# A minibinder against a Levilactobacillus HxlR-type protein

Target, an HTH hxlR-type domain-containing protein from Levilactobacillus, or possibly one domain of it: MPISTQPTDCALPTEPRDYYHEDCPVLYALGKVDQKWKLPILWQIAGHHGLRYNELKRQVRGVTNTMLTKSLRELESDGLVSRHATSTVPPEVAYRLTLKGKQLLVTLQDLHQWGVTQLKQERRQQHAN

Starting design, a helical minibinder of 63 residues: SSPIDRLIDLRGRAAAGDPAALREARELLRELEGVERAGRSSEEVDHTMKRLRLLIAKLEANQ

Folding the sequences together gives this model.
């Protein structure tokens, strides 16, 4: 087998599967952003080309310090975000997307556009009534 | 700014209807094709070029 083993294509299954014990690429990808705050955090970091912690807290309205810290730690552990500490006293931390994070964001932009289309369709149907 | 950052920006501007997005996407693709011919390709450049071609095709279809 190759040194680097890639998951197979997302063929639609014909047999029962245990998706949580298999390397399903779609569940893997969705798992990276399956918590309430992770998508807003990724969007804000991308839109500002990096943010310090308190700036990010202000931009992601409603997030608590506990949830922001936990979410950033998980995003960093997954290799989507990186920390950059300043040399100031006290040091300030800026968060930026990694290349992997930016690649995921490009994919998420397509999902976002699908959502925009569906929401517009729902509004037109409600308005026409 | 990196190639992927420019792609992210162009995709957002295209979704917002910015009329310059197609021209700028074509310009970026030509620039990256030059990087590739010069032997300076990378994972970022390859990924960005692939996604630029998809964006351009989508925008051309909407003309």
């Amino acid at each position: 087998m190759p040194i680097s083993t890639q998951p197979t294509d997302c063929a639609l299954p014909t047999e029962p599967r245990d998706y949580y014990h298999e390397d399903c690429p779609v569940l893997y990808a969705l798992g990276k952003v399956d918590q309430k705050w992770k998508l807003p955090i990724l969007w804000q970091i991308a839109g500002h080309h990096g943010l310090r912690y308190n700036e990010l807290k202000r931009q992601v309205r409603g997030v608590t310090n506990t949830m922001l810290t936990k979410s950033l730690r998980e995003l960093e552990s997954d290799g989507l975000v990186s920390r950059h500490a300043t040399s100031t006293v006290p040091p300030e931390v800026a968060y930026r997307l990694t290349l992997k994070g930016k690649q995921l964001l490009v994919t998420l932009q397509d999902l976002h556009q699908w959502g925009v289309t569906q929401l517009k369709q729902e509004r037109r149907q409600q308005h026409a009534n | 700014s990196s190639p992927i950052d420019r792609l992210i920006d162009l995709r957002g501007r295209a979704a917002a209807g910015d009329p310059a997005a197609l021209r700028e996407a074509r310009e970026l693709l030509r620039e990256l094709e030059g990087v590739e011919r010069a032997g300076r390709s990378s994972e970022e450049v390859d990924h960005t070029m692939k996604r630029l071609r998809l964006l351009i095709a989508k925008l051309e279809a909407n003309q």

The site is a helical surface of the target, where the nonpolar Leu99, Leu105 and Val106 lie among Lys102, Gln103, Gln109, Asp110 and Gln113. The binder meets it with two helices. From helix 1, Ile4, Leu7 and Ile8 cover the nonpolar patch, Asp5 pairs with the target's Lys102, and Arg11 with its Asp110. From helix 3, Glu44 rests on the target's Leu99 and His47 on its Gln103, while Arg51 forms another salt bridge to Asp110.

Every structure and every effect on binding described here is computed, and none has been measured. Edits are always to the binder, and each mutant is built on and compared with the running best, initially the starting design.

## The Lys102 side and the nonpolar patch

The mutant with D5E and E43H is predicted to bind far worse. Binder Asp5 makes a salt bridge with the target's Lys102, and Glu43, on helix 3, only grazes the target's Leu99 and Gln103. Glutamate keeps the charge at position 5 but extends its reach. The mutant cannot be placed reliably on the target, so no new contacts explain the loss.

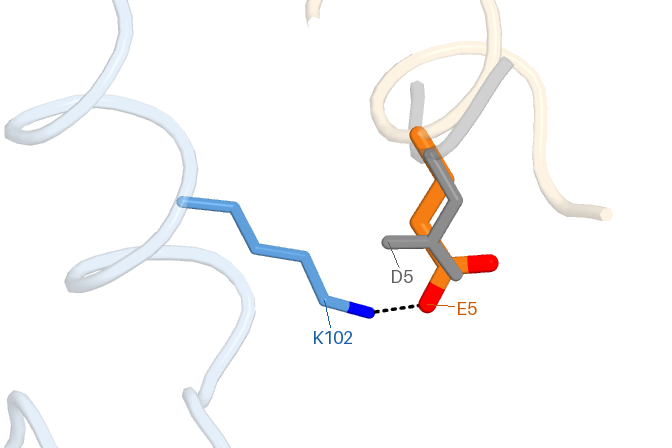
D5E beside Lys102, with the old side chain in gray, the new one in orange and the target's residues in blue. These views use one predicted model apiece and draw its polar contacts as dashes; the discussion ignores those that don't recur across predictions.

Together, I8V and E43I are predicted to impair binding. Binder Ile8 lies against the target's Lys102, Leu105 and Val106, with a backbone hydrogen bond to Gln109. Valine is a carbon shorter and may fill that space less well, though the pose is uncertain and the charge removed from position 43 could also matter.

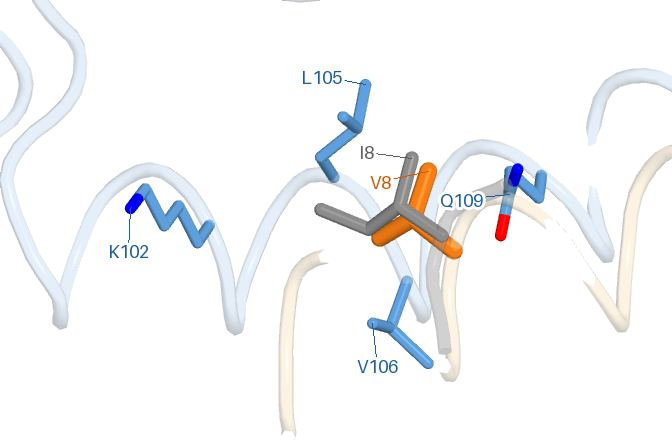
I8V with the target's Lys102, Leu105, Val106 and Gln109.

Pairing D5L with L7Y is predicted to be harmful. Leucine cannot keep the salt bridge to the target's Lys102, and tyrosine puts a bulky ring where binder Leu7 touches the target's Val106. Either could be costly, and no dependable structure emerges to tell them apart.

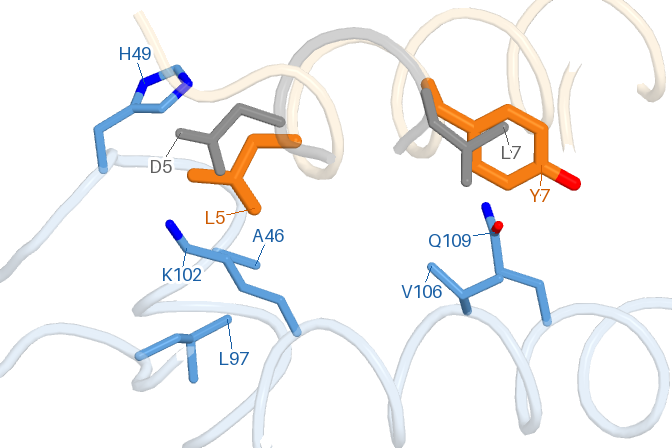
D5L and L7Y with target residues including Lys102, Val106 and Gln109.

With E44N and K58N, both on helix 3, the design is predicted to bind worse. Binder Glu44 leans on the target's Leu99, which the shorter asparagine may not reach, whereas Lys58 has no lasting contact. Asparagine also favors helices less than either residue, but with the pose unresolved these remain guesses.

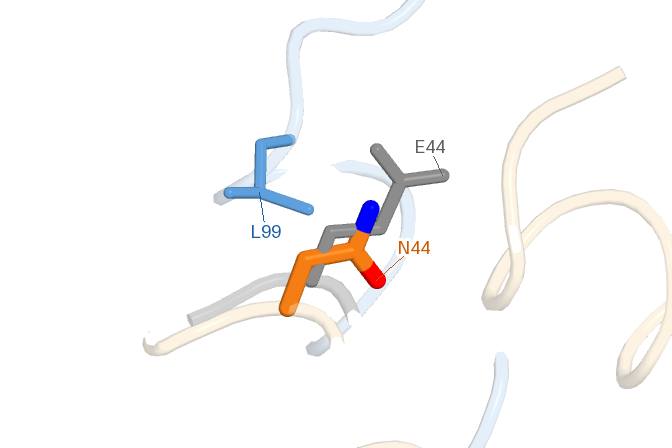
E44N beside the target's Leu99.

The edits I8F and R51T are predicted to impair binding. Phenylalanine brings a rigid ring into the space Ile8 occupies on the target's nonpolar patch. Threonine gives up the salt bridge from binder Arg51 to the target's Asp110 and has less length to lay against Val106. How this mutant would sit is unclear.

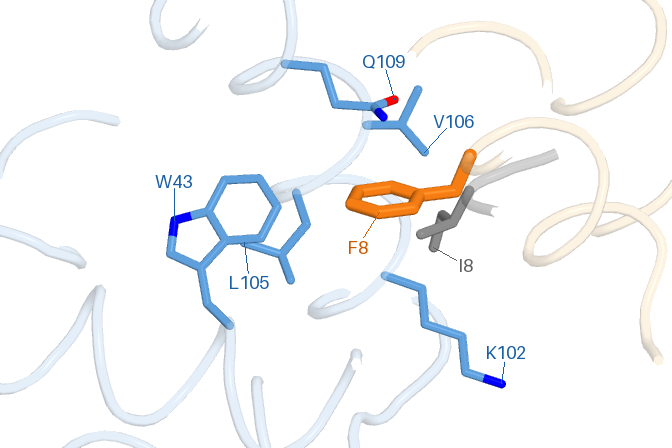
I8F with the target's Trp43, Lys102, Leu105, Val106 and Gln109.

Combining D5F with G12I is predicted to be very harmful. The acidic partner of the target's Lys102 is gone, and a branched side chain appears where binder Gly12 just brushes the target's Gln109. Lost charge pairing and crowding are both plausible, though there is no trustworthy pose to check them against.

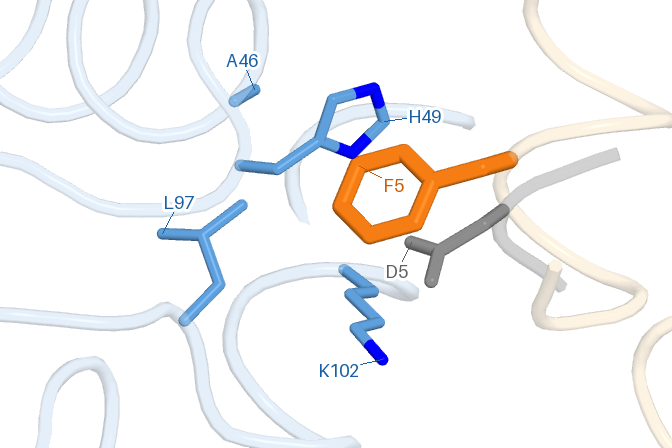
D5F with the target's Ala46, His49, Leu97 and Lys102.

The mutant carrying I8E and R51Y is predicted to bind much worse, and its placement is also uncertain. Glutamate puts a charge where Ile8 covers the target's Leu105 and Val106, and shielding a charge from water is usually expensive. Tyrosine at position 51, meanwhile, cannot form a salt bridge with the target's Asp110.

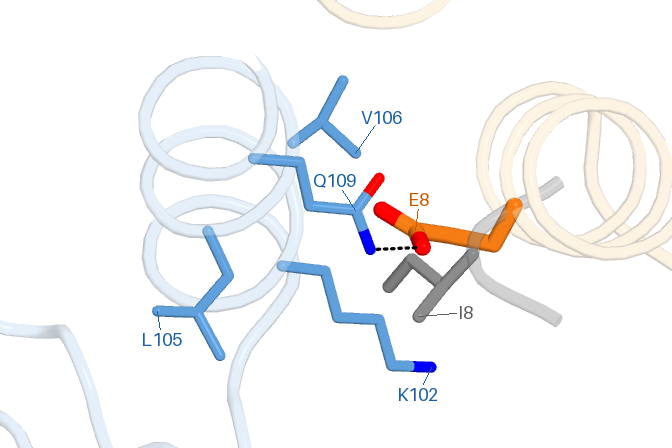
I8E with the target's Lys102, Leu105, Val106 and Gln109.

## From Gln103 to Asp110

The pair I4W and R11N is predicted to impair binding. Binder Ile4 nestles among the target's Leu99, Lys102 and Gln103, where tryptophan may be too large. Arg11 lies along the target's Val106 and Gln109, hydrogen bonds to the backbone of the first and to the second, and pairs with Asp110. Asparagine probably cannot span that distance, but no credible complex is available to show it. The starting design remains the running best.

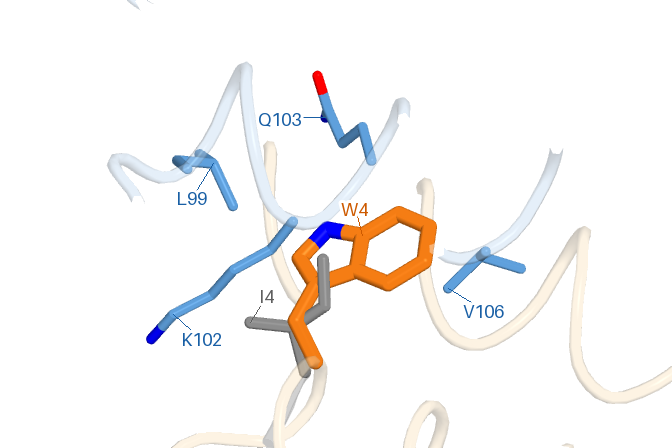
I4W with the target's Leu99, Lys102, Gln103 and Val106.

Replacing two arginines through R11Q and R51N is predicted to improve binding. Binder Gln11 still rests on the target's Val106 and Gln109 and keeps the hydrogen bond to the Val106 backbone, though not the one to Gln109. Asn51 stays against Val106. Both salt bridges from these positions to the target's Asp110 disappear, and binder Lys58 takes up that pairing. Ile4 also reaches Val106, while Ile8 slips off Leu105.

Asp110 therefore does not seem to need arginine partners. Two long, like-charged side chains may have competed for it, although the contacts do not settle why this mutant gains. It becomes the running best.

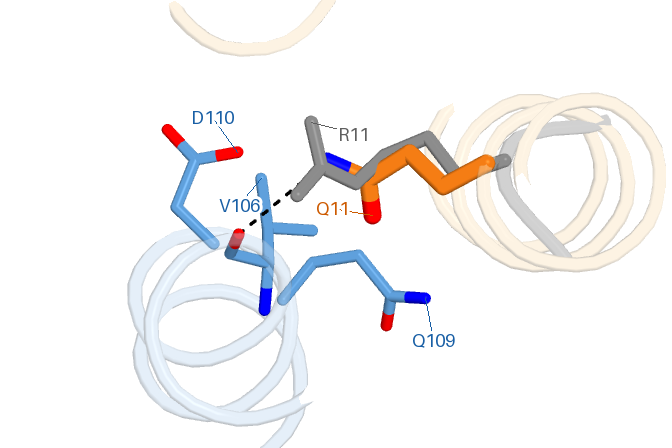
R11Q with the target's Val106, Gln109 and Asp110.

Adding A15G and H47F is predicted to be helpful. Binder Phe47 touches the target's Gln103 and Val106, as histidine does in the running best, but its larger, nonpolar ring probably suits Val106 better. Position 15 is marginal: alanine skims the target's Gln109 and Gln113, and glycine only Gln113. The ring is the likelier cause, though neither edit is tested alone. Both are carried forward.

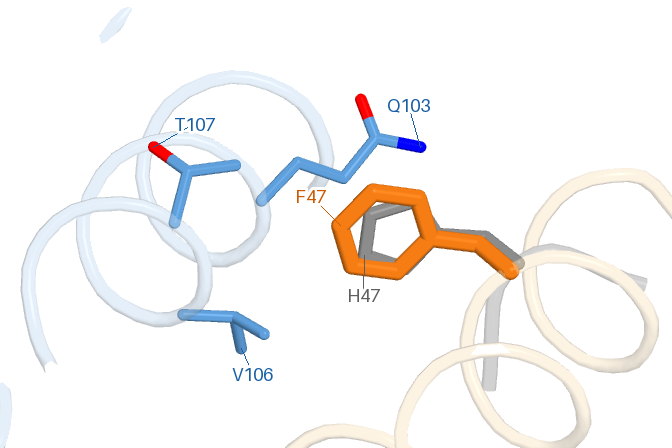
H47F with the target's Gln103, Val106 and Thr107.

## Around Leu99, Lys102 and Gln103

The mutant with D5I and I8V is predicted to bind far worse. Binder Ile5 trades the salt bridge for packing against the target's Ala46 and Lys102. Val8 leaves Lys102, keeps Val106, and picks up the target's Trp43, Leu105 and Gln109, including a backbone hydrogen bond to Gln109. Binder Ser2 and Glu44 now engage Lys102, but Ile4 loses Leu99, Gln103 and Val106. Helix 1 appears to have shifted, and the new contacts may not make up for unseating Ile4.

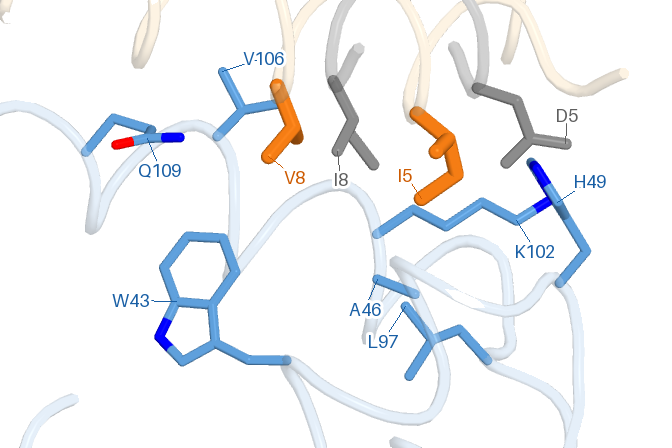
I8V and D5I with target residues including Trp43, Ala46, Lys102, Val106 and Gln109.

Making D5S alongside F47Y is predicted to impair binding. Binder Ser5 reduces the salt bridge with the target's Lys102 to a hydrogen bond. Tyr47 keeps the ring's contacts with the target's Gln103 and Val106 and adds a hydrogen bond to the Gln103 backbone. That bond does not rescue the mutant, perhaps because the lost charge matters more or because the hydroxyl must shed water to form it.

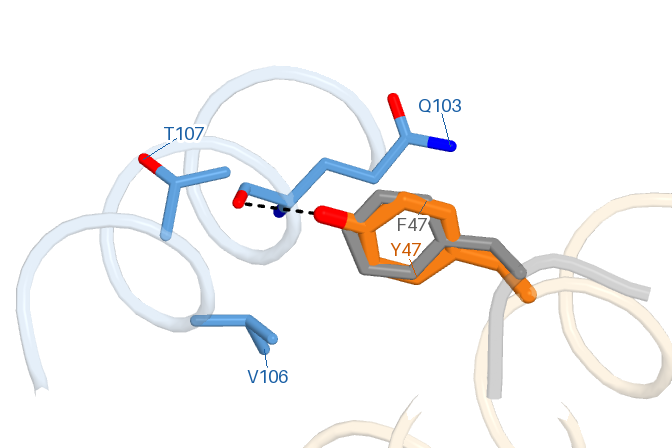
F47Y with the target's Gln103, Val106 and Thr107.

Shrinking two side chains with I4V and F47V is predicted to be very harmful. Binder Ile4 spans the target's Leu99, Lys102, Gln103 and Val106, whereas Val4 touches only Lys102. Val47 keeps Gln103 but no longer reaches Val106. Both helices thus give up some cover of Val106, which suggests that nonpolar character is not enough without sufficient size.

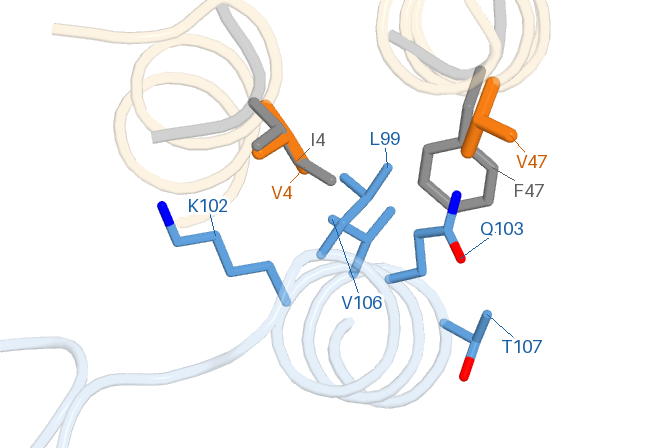
I4V and F47V with the target's Leu99, Lys102, Gln103, Val106 and Thr107.

When I4V comes with E43M instead, it is again predicted to impair binding severely. Binder Val4 holds the target's Leu99 and Lys102 but misses Gln103 and Val106. Met43 only grazes Leu99, against which Glu43 packs in the running best. A large loss even with Phe47 intact points toward the shared edit at position 4, without isolating it.

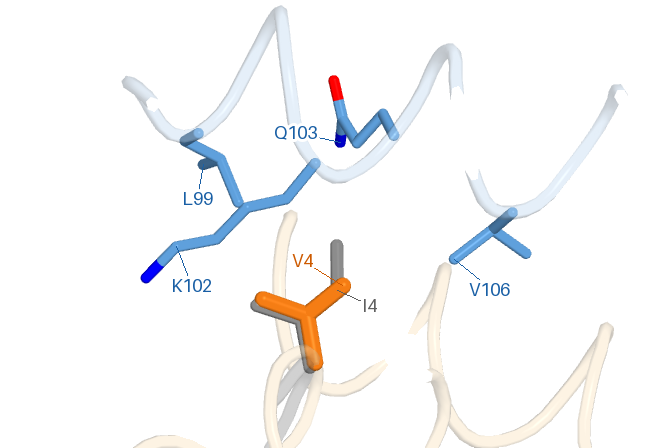
I4V with the target's Leu99, Lys102, Gln103 and Val106.

## Helix 1 along the site

With Q11K and A20E, the design is predicted to bind better. Binder Lys11 keeps the packing on the target's Val106 and Gln109 and exchanges the hydrogen bond to the Val106 backbone for a salt bridge with Asp110, which binder Lys58 releases. Ile8 regains the target's Leu105 and the backbone hydrogen bond to Gln109. Position 20, on helix 2, stays clear of the target as either residue.

Lysine plausibly suits this spot because its hydrocarbon stem covers Val106 while its tip meets the acid, though Glu20 could help indirectly. This mutant is the new running best.

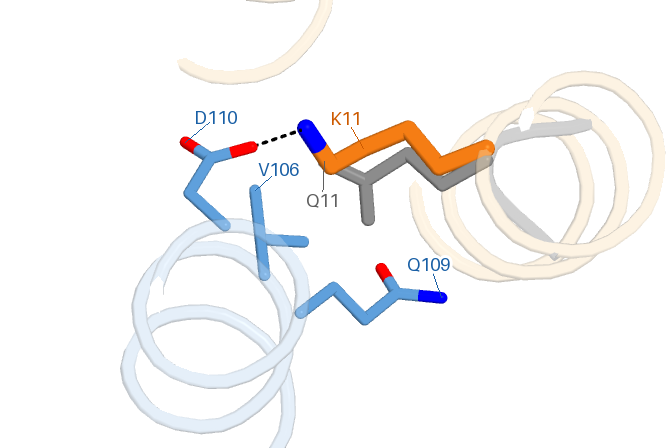
Q11K with the target's Val106, Gln109 and Asp110.

The combination of I8V and K58L is predicted to bind much worse. Binder Val8 retains the target's Leu105 and the backbone hydrogen bond to Gln109 but loses Lys102 and Val106. Leu58 gives up only a faint touch on the target's Gln113. Poorer packing at position 8 is the more natural explanation, consistent with the other mutants that carry valine there.

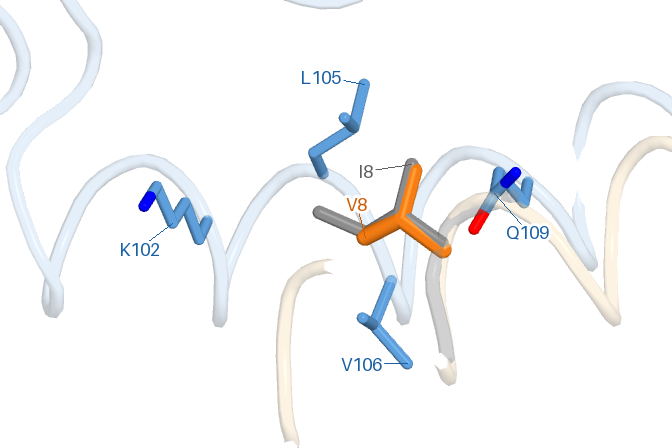
I8V with the target's Lys102, Leu105, Val106 and Gln109.

The conservative edits I4L and D5E are predicted to impair binding greatly. Binder Leu4 keeps the target's Lys102 but loses Leu99 and Gln103, although it differs from isoleucine only in where it branches. Glu5 preserves the salt bridge with Lys102 and adds packing against it. Shape at position 4 may be responsible, but the earlier D5E mutant also fares badly, so the longer acid may share the blame.

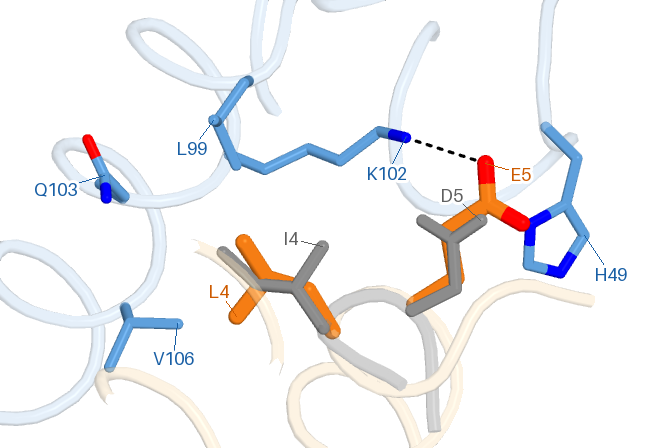
I4L and D5E with the target's His49, Leu99, Lys102, Gln103 and Val106.

## What the target wants

The best design overall carries R11K, A15G, A20E, H47F and R51N. It is predicted to bind far better than the starting design, and its modelled interface is confident.

Final sequence: SSPIDRLIDLKGRAGAGDPEALREARELLRELEGVERAGRSSEEVDFTMKNLRLLIAKLEANQ

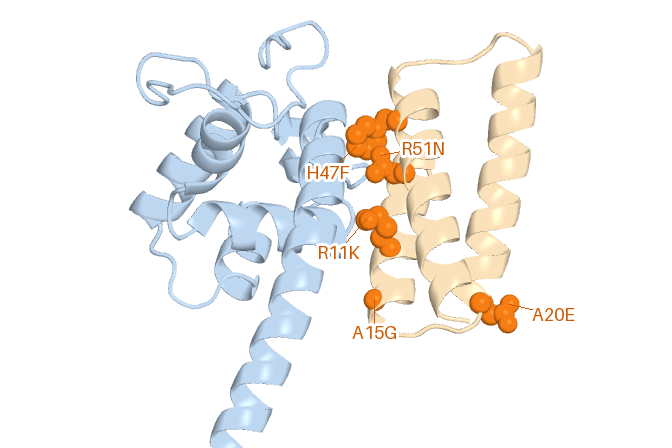
The whole final complex, with the target in pale blue, the binder in pale orange and the side chains that differ from the start as orange spheres.

The predictions favor close nonpolar packing around the target's Val106, with a charge pair on either side. On helix 1, they favor isoleucine at position 4, against the target's Leu99, Lys102 and Gln103, and at position 8, against Lys102, Leu105 and Val106, with Leu7 adding cover. Aspartate at binder position 5 pairs with the target's Lys102, and lysine at position 11 with its Asp110.

On helix 3, they favor phenylalanine at position 47, across the target's Gln103 and Val106, and the small, neutral Asn51 beside Val106. Binder Glu43 and Glu44 stay against the target's Leu99, with Glu43 also hydrogen bonding to Gln103. Gly15 and Glu20 have no evident interface role.

The predictions argue against smaller, bulkier or differently branched residues at positions 4 and 8, a charge at position 8, a neutral or longer residue at position 5, and valine or tyrosine in place of Phe47. Because every mutant carries two edits, these preferences are inferences, firmest at positions 4, 5 and 8, where every replacement tried belongs to a mutant predicted to bind worse.